Shaping a helical minibinder against a PilZ protein

The target is a protein from Ectothiorhodospiraceae annotated as type IV pilus assembly PilZ, and our sequence may be just one domain of it.

Target sequence: MNDASHDNQERRQFFRIDDTLALSWVAVAPNRIGAVMEQLRREEDLGVAAEETFAALSRRAEKLRRVQEPEIRALFELVEQRLEMLADRMLHWDRRNTRADLQQVNLSAGGVAFRTVQPVLVGECMVIRLGLLEMRRTVFAGGRVVRSQEDAPGQWWVAVAFQHIREEDQQKVLQYTLHKQSLQIKAQQKQGE

The site is mostly helical, running roughly from the target's L46 to W93. It mixes hydrophobic residues such as L57, F76 and L86 with charged ones such as R60, E71 and R89. We start with an 82-residue minibinder that lays two helices against it.

Starting binder: MSSRKRSRDDDEDDDEAVKRLSHQVFHDDVIWGLQVILYVIKDFSDSRDSDDSDDSDSDYKEDIKEIRDDLKELLKIFRKMV

Predicted starting complex, target first:
């Protein structure tokens, strides 16, 4: 009659997946988690706005290269050359967030485990940026290290339990993990045939 | 079995400070590049307006205005990142 607490704990467990996704993190003091998360989210939003504005600017500059007037054509050839240099810097910055951050992780809606070359202590807090690449979505989560084990020379396997995550972001992670689980089940069924 | 506790905690804090400085230098370079482009376009537009007596209907004047507005918006965005 009084086993409802066991059932509630089983219903609160989140499905876990192994996947390759973009992950970066920053160590923070426990009382700074909220402020750092809001700063990083604001920077992410500004980056998206900059990419959208730059794309519109580049389309207009390319249009102006096609006009018949030689002085306008020459001006916007120079402008487009400069825009390409800036675009390379912006794209290189985006690739650092995407390619350099790619790593194998174990992910659930309640936490993430990943490898790092910096030893972190159990109990330390961090803000984690997750790039859910197939959904083209970014999620921020604040959490506490619950395990840190050296499993290769100079590398630590670190597990973080999320303690601060917006409900909408946690739903995105849950949707992502269920989607990846569905794909893994379909792949196993095709191999079984 | 006890493990050694040789720590280099001060060096780890220095690595984070270097990362922050590198990002600031990147943003300053982009802001400067956008300012140069905006200056060149504004100088071209000012020079043409003083001598232009042509009344042709050209879409490029509006497109140039939109490009200047987008450059100003990009400058505004990148200044907020600093």
């Amino acid at each position: 009659m009084n086993d409802a607490s066991h059932d509630n704990q089983e219903r609160r467990q989140f499905f876990r997946i192994d996947d390759t996704l973009a992950l970066s993190w920053v160590a923070v003091a426990p009382n700074r988690i909220g402020a750092v998360m809001e700063q990083l989210r604001r920077e992410e939003d500004l980056g998206v706005a900059a990419e959208e504005t730059f794309a519109a600017l580049s389309r207009r500059a390319e249009k102006l290269r096609r006009v018949q007037e030689p002085e306008i054509r020459a001006l916007f050839e120079l402008v487009e050359q400069r825009l390409e240099m800036l675009a390379d810097r912006m794209l290189h910055w985006d690739r650092r967030n995407t390619r350099a951050d790619l790593q194998q992780v174990n992910l659930s809606a309640g936490g993430v485990a990943f490898r790092t070359v910096q030893p972190v202590l159990v109990g330390e807090c961090m803000v984690i940026r997750l790039g859910l690449l197939e959904m083209r979505r970014t999620v921020f989560a604040g959490g506490r290290v619950v395990r840190s084990q050296e499993d290769a020379p100079g590398q630590w396997w670190v597990a973080v339990a999320f303690q601060h995550i917006r409900e909408e972001d946690q739903q995105k992670v849950l949707q992502y993990t269920l989607h990846k689980q569905s794909l893994q089940i379909k792949a196993q069924q095709k191999q079984g045939e | 079995m006890s493990s050694r506790k040789r720590s280099r905690d001060d060096d780890e804090d220095d690595d984070e400070a270097v990362k922050r400085l590198s990002h600031q230098v990147f943003h300053d370079d982009v802001i400067w590049g956008l300012q140069v482009i905006l200056y060149v376009i504004k100088d071209f537009s000012d020079s043409r307006d003083s001598d232009d007596s042509d009344d042709s209907d050209s879409d490029y004047k509006e497109d140039i205005k939109e490009i200047r507005d987008d450059l100003k918006e990009l400058l505004k965005i990148f200044r907020k990142m600093v």

Every structure and binding outcome here is a model's prediction, and none has been measured. Each candidate is built from the baseline, the best design so far, and compared with it.

We begin with L74→A in the binder's second helix, and predicted affinity falls sharply. The leucine rests against the target's A50, T53 and F54, while the alanine version cannot be placed with confidence. Alanine probably leaves too little side chain to fill this spot.

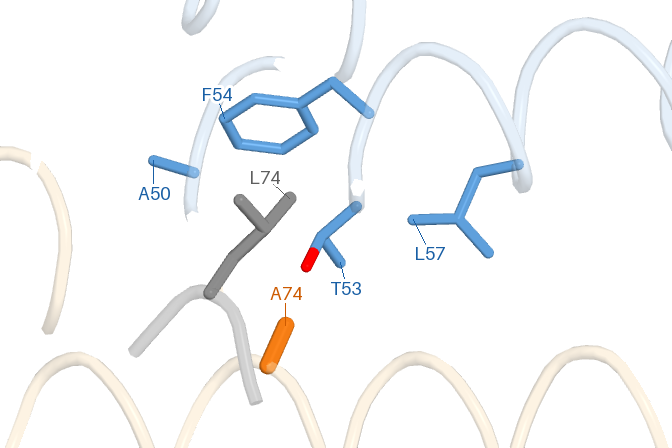
L74→A near the target's A50, T53, F54 and L57, with the old side chain gray, the new one orange and target residues blue. Throughout, dashed lines are the polar contacts of just the one model drawn; the text goes by what most predictions agree on, which may be fewer bonds.

In the first helix we try I37→W, which is predicted to bind more weakly. The isoleucine sits against the target's V79, R82 and L83. With tryptophan the binding arrangement is uncertain, perhaps because its broad rings cannot fit where a compact side chain does.

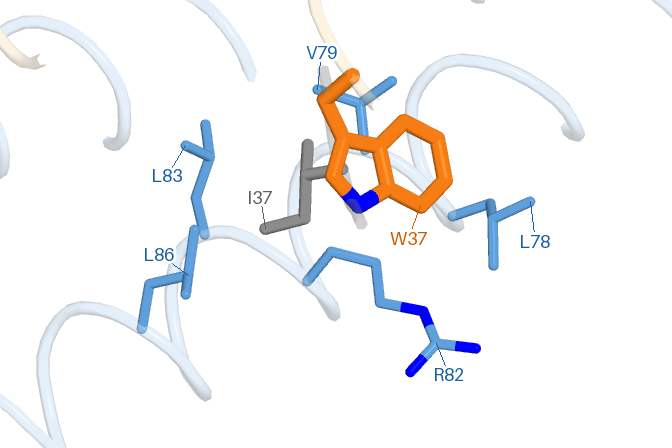
I37→W beside the target's V79, R82 and L83.

Earlier in that helix comes V30→I, and predicted affinity rises a great deal. Valine only grazes the target's L86, whereas isoleucine, one carbon longer, settles against the target's M90. That extra hydrophobic reach is the likely gain, and it comes even though the binder's D29 loses its salt bridge to the target's R89. This design becomes the baseline.

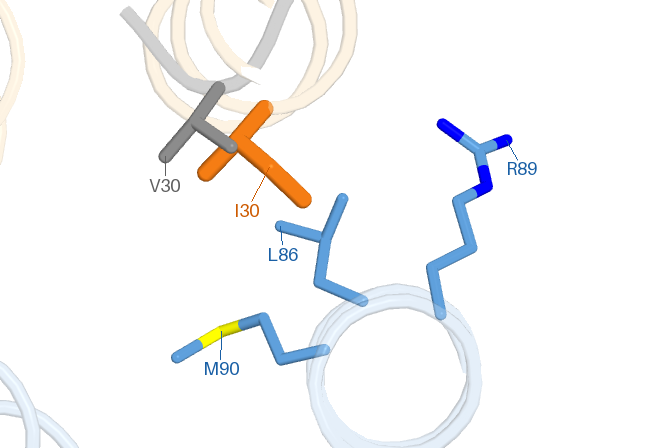
V30→I with the target's L86, R89 and M90.

The next candidate pairs L34→I with D63→E, one in each helix, and is predicted to bind more weakly. Leucine lies firmly on the target's L86, which isoleucine hardly reaches. Glutamate keeps the aspartate's salt bridge to the target's R60 but drops the one to K63. Elsewhere the binder's D29 regains its bridge, while its I41, D70 and E73 lose some packing. Either swap could be responsible.

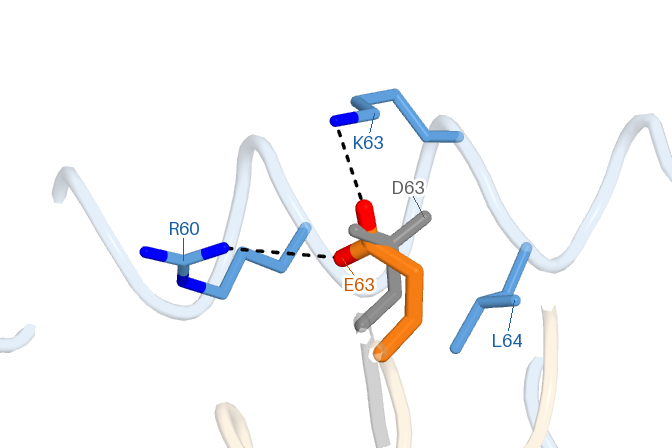
D63→E near the target's R60, K63 and L64.

With F44→M, toward the end of the first helix, predicted affinity drops steeply. The phenylalanine lies across the target's E71, I72 and L75, and the methionine version has no dependable placement. Methionine is also hydrophobic, so the ring's flat, rigid shape may be what matters.

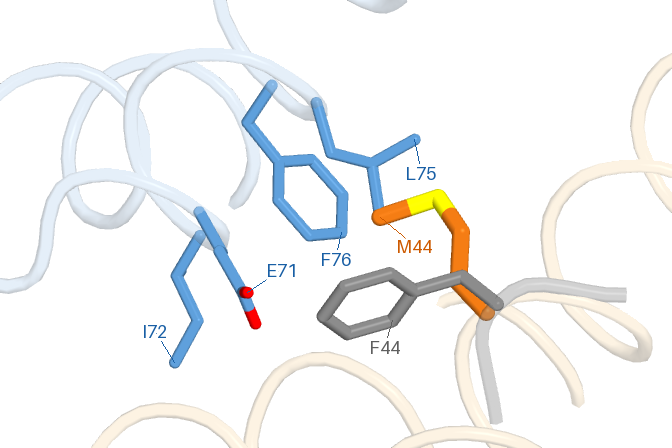
F44→M, laid onto the earlier design's pose, with the target's E71, I72 and L75.

Now take L74→W and F78→Y together: this candidate is predicted to bind far more weakly. In the baseline both residues touch the target's A50, with L74 also on T53 and F54, and F78 on M90. The new complex is too uncertain to read. Tryptophan's bulk or tyrosine's hydroxyl could each disturb this largely nonpolar patch.

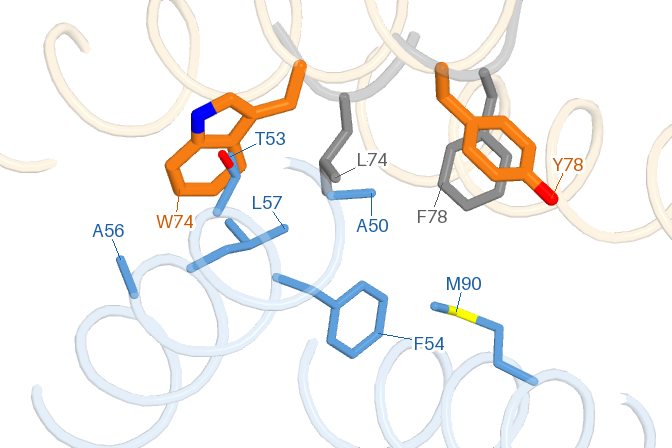
L74→W and F78→Y, laid onto the earlier design's pose, near the target's A50, T53, F54 and M90.

For D70→E in the second helix, predicted affinity falls. Aspartate touches the target's T53 and L57. The longer glutamate keeps L57, leaves T53 and forms a salt bridge with the target's R60. That looks like a fair trade, so the contacts do not explain the loss.

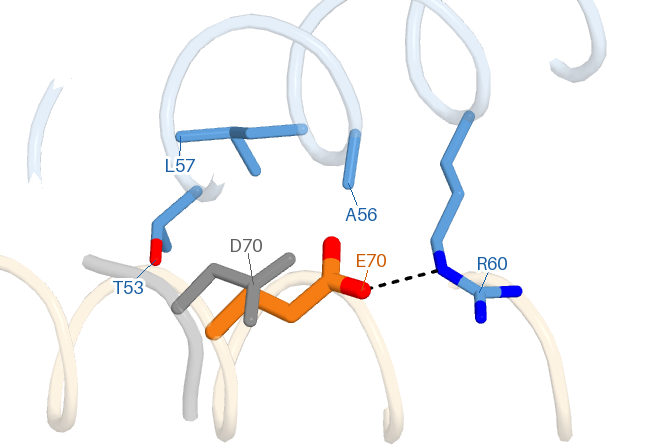
D70→E among the target's T53, L57 and R60.

Next door, L71→F lowers predicted affinity a long way. Leucine leans on the target's L57, but with phenylalanine the binder finds no reliable position. The ring may be too large for the space between the helices.

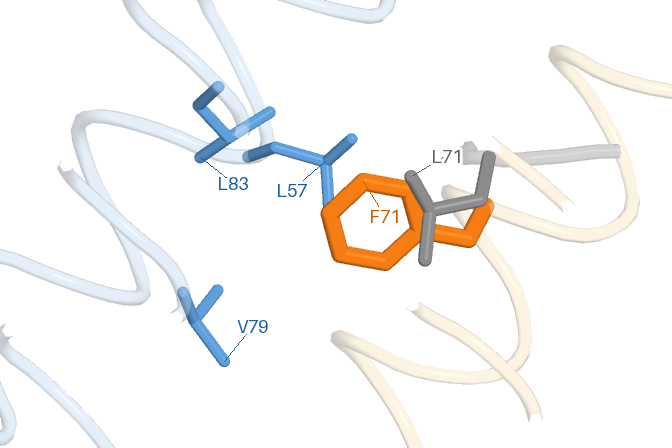
L71→F with the target's L57, V79 and L83.

Combining L34→I and F44→L in the first helix gives much weaker predicted binding. The original residues cover the target's L86 and its E71, I72 and L75, respectively, and the new arrangement is unresolved. Losing the ring would fit the methionine result, but L34→I has also appeared in a weaker candidate.

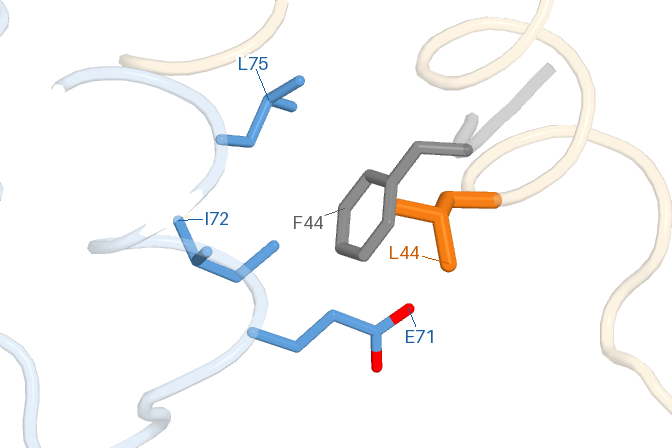
F44→L beside the target's E71, I72 and L75.

When F44→L comes with L74→Q, predicted affinity again falls heavily. There is no trustworthy complex to inspect. One swap removes the ring from the target's I72 and L75, and the other brings a polar amide to its A50 and F54. Both are plausible costs.

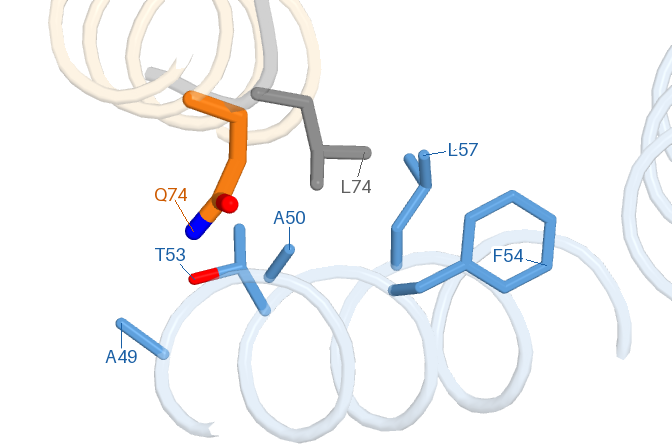
L74→Q, laid onto the earlier design's pose, with the target's A50, T53 and F54.

A candidate carrying R48→N and L74→F is predicted to bind much more weakly. In the baseline, R48 of the first helix forms a salt bridge with the target's E71, which neutral asparagine cannot do. Phenylalanine adds bulk where leucine meets the target's A50, T53 and F54. The placement is uncertain, and this pair cannot separate the two effects.

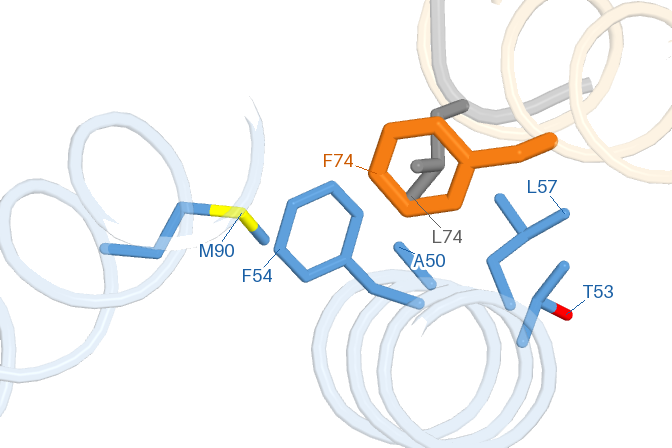
L74→F near the target's A50, T53 and F54.

With R48→L alone, predicted affinity stays about level. The bridge to the target's E71 disappears, and leucine makes no lasting contact. Some packing is lost along the first helix, while the binder's D11 and D14 pair with the target's R32. The original bridge seems dispensable, which points suspicion toward L74→F in the previous candidate. The baseline keeps R48.

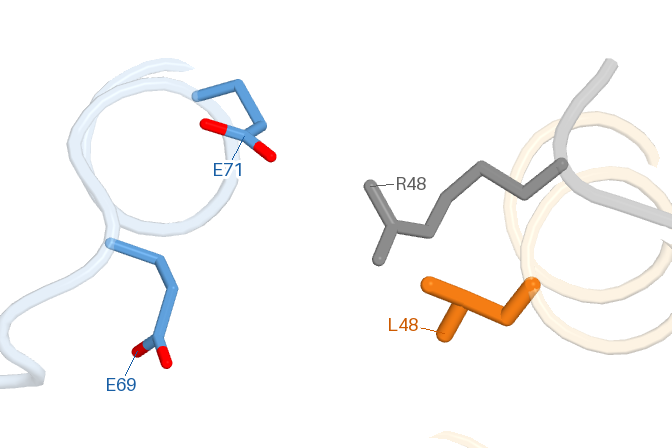
R48→L near the target's E69 and E71.

Then we have F44→E with I64→W, and the fall in predicted affinity is large. The original ring covers the target's E71, I72 and L75, and I64, in the second helix, touches the target's F76. No convincing complex emerges. Glutamate could be repelled by E71, and tryptophan could crowd F76.

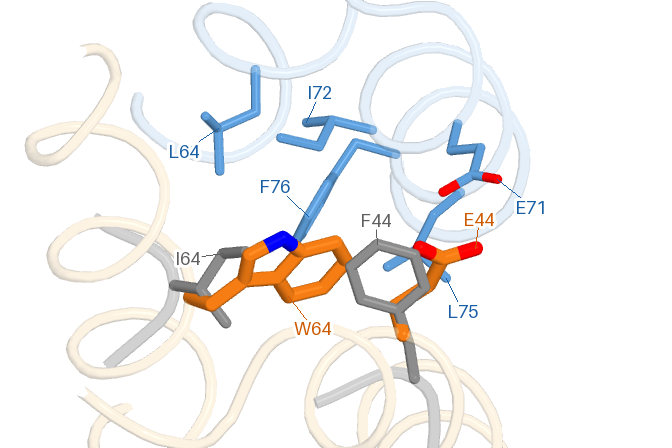
I64→W and F44→E, laid onto the earlier design's pose, with the target's E71, I72, L75 and F76.

The pairing of K5→S and H23→K is predicted to bind more tightly. Position 5, in a binder loop, has no steady hold on the target before or after. In the first helix, lysine rests on the target's W93 just as histidine does. Lysine can interact well with an aromatic face, but the contacts show no clear cause, and neither swap is tested alone. Both join the baseline.

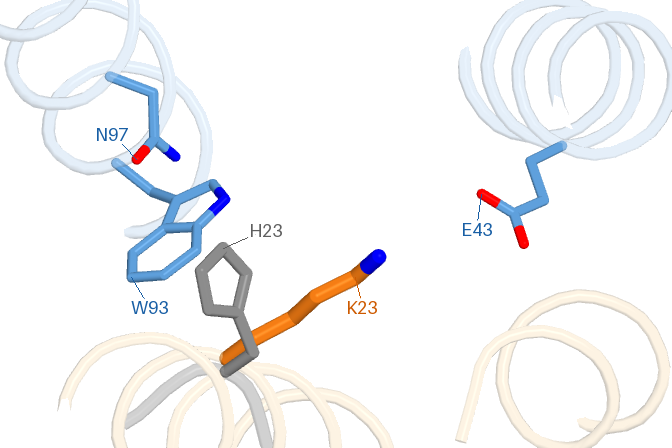
H23→K with the target's E43, W93 and N97.

In the second helix we make I67→F and E73→L, and predicted affinity rises. The isoleucine touches the target's L57, R60, L64 and F76. Phenylalanine gives up L64, which the binder's I64 picks up, and extends to the target's A61, V79 and L83. Leucine keeps the glutamate's contact with the target's T53, now with a nonpolar side chain. Elsewhere the binder's S22 meets the target's W93, and its D57 comes close to the like-charged E69 of the target. Fuller hydrophobic packing is a reasonable explanation, though the credit belongs to the pair. Both are carried forward.

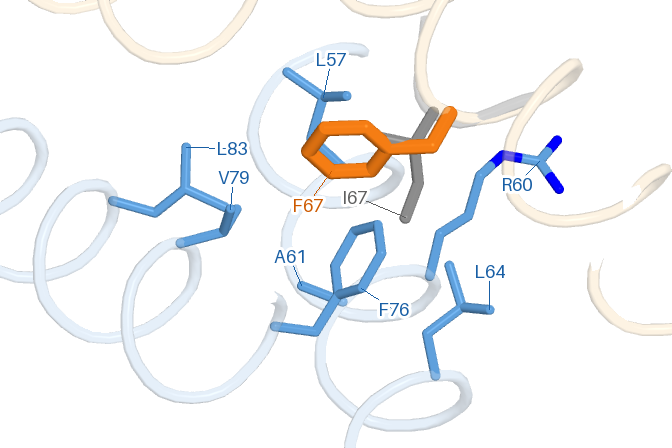
I67→F among the target's L57, R60, A61, F76, V79 and L83.

On this baseline, F44→L with L74→F is predicted to bind far more weakly. Leucine holds the target's I72 and L75 but loses E71. Phenylalanine keeps the target's A50, T53, F54 and L57 and adds M90. However, the whole binder shifts, its F78 leaving the target's A50 and its S22 leaving W93. A smaller side chain at one end and a larger one at the other may seat the helices less well.

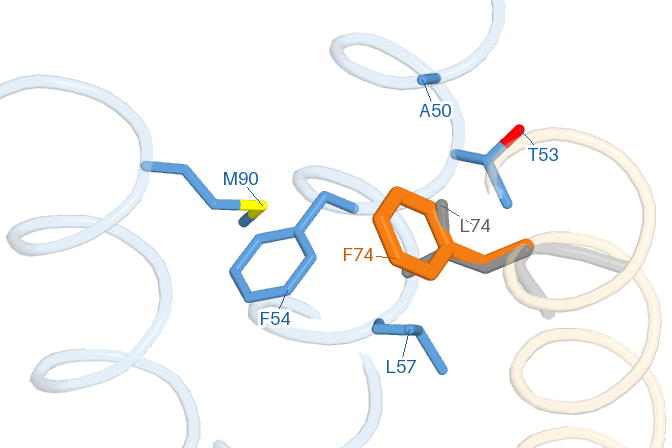
L74→F with the target's A50, T53, F54, L57 and M90.

The best design overall therefore carries K5→S, H23→K, V30→I, I67→F and E73→L. It is predicted to bind far more tightly than the start, with a confidently modelled interface.

Final binder: MSSRSRSRDDDEDDDEAVKRLSKQVFHDDIIWGLQVILYVIKDFSDSRDSDDSDDSDSDYKEDIKEFRDDLKLLLKIFRKMV

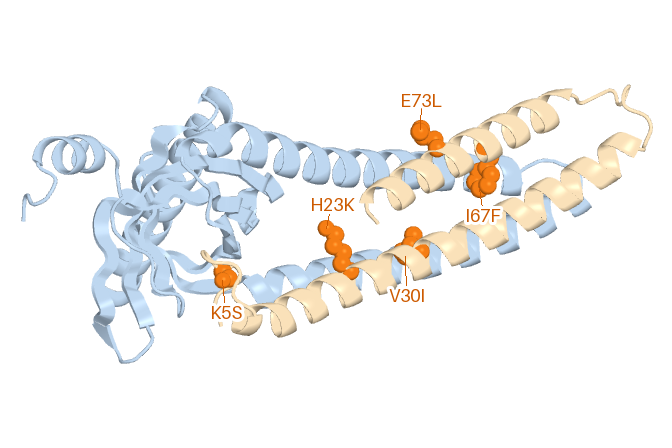
The whole final complex, with the target pale blue, the binder pale orange and the side chains that differ from the start as orange spheres.

So what does this target want? The predictions favor two helices carrying closely fitted hydrophobic side chains. On the binder's first helix, that means isoleucine at 30 to reach the target's L86 and M90, isoleucine at 37 against V79 and L83, and phenylalanine at 44 over I72 and L75. On the second, it means leucine at 71 against the target's L57 and leucine at 74 against A50, T53 and F54. Phenylalanine at 67 with leucine at 73 is favored as a pair, as is lysine at 23 with serine at 5. The binder's L34, I64 and F78 are worth keeping, though they change only alongside other swaps.

The predictions argue against large rings at binder positions 37 and 71 and against shrinking 74, and every candidate that replaces F44 or L74 is predicted to bind far more weakly. Salt bridges are a poorer guide: the one at 48 can go with little predicted change, and glutamate at 70 gains one yet is predicted to bind more weakly than aspartate. Here the predictions mainly favor a nonpolar side chain sized to the space it has to fill.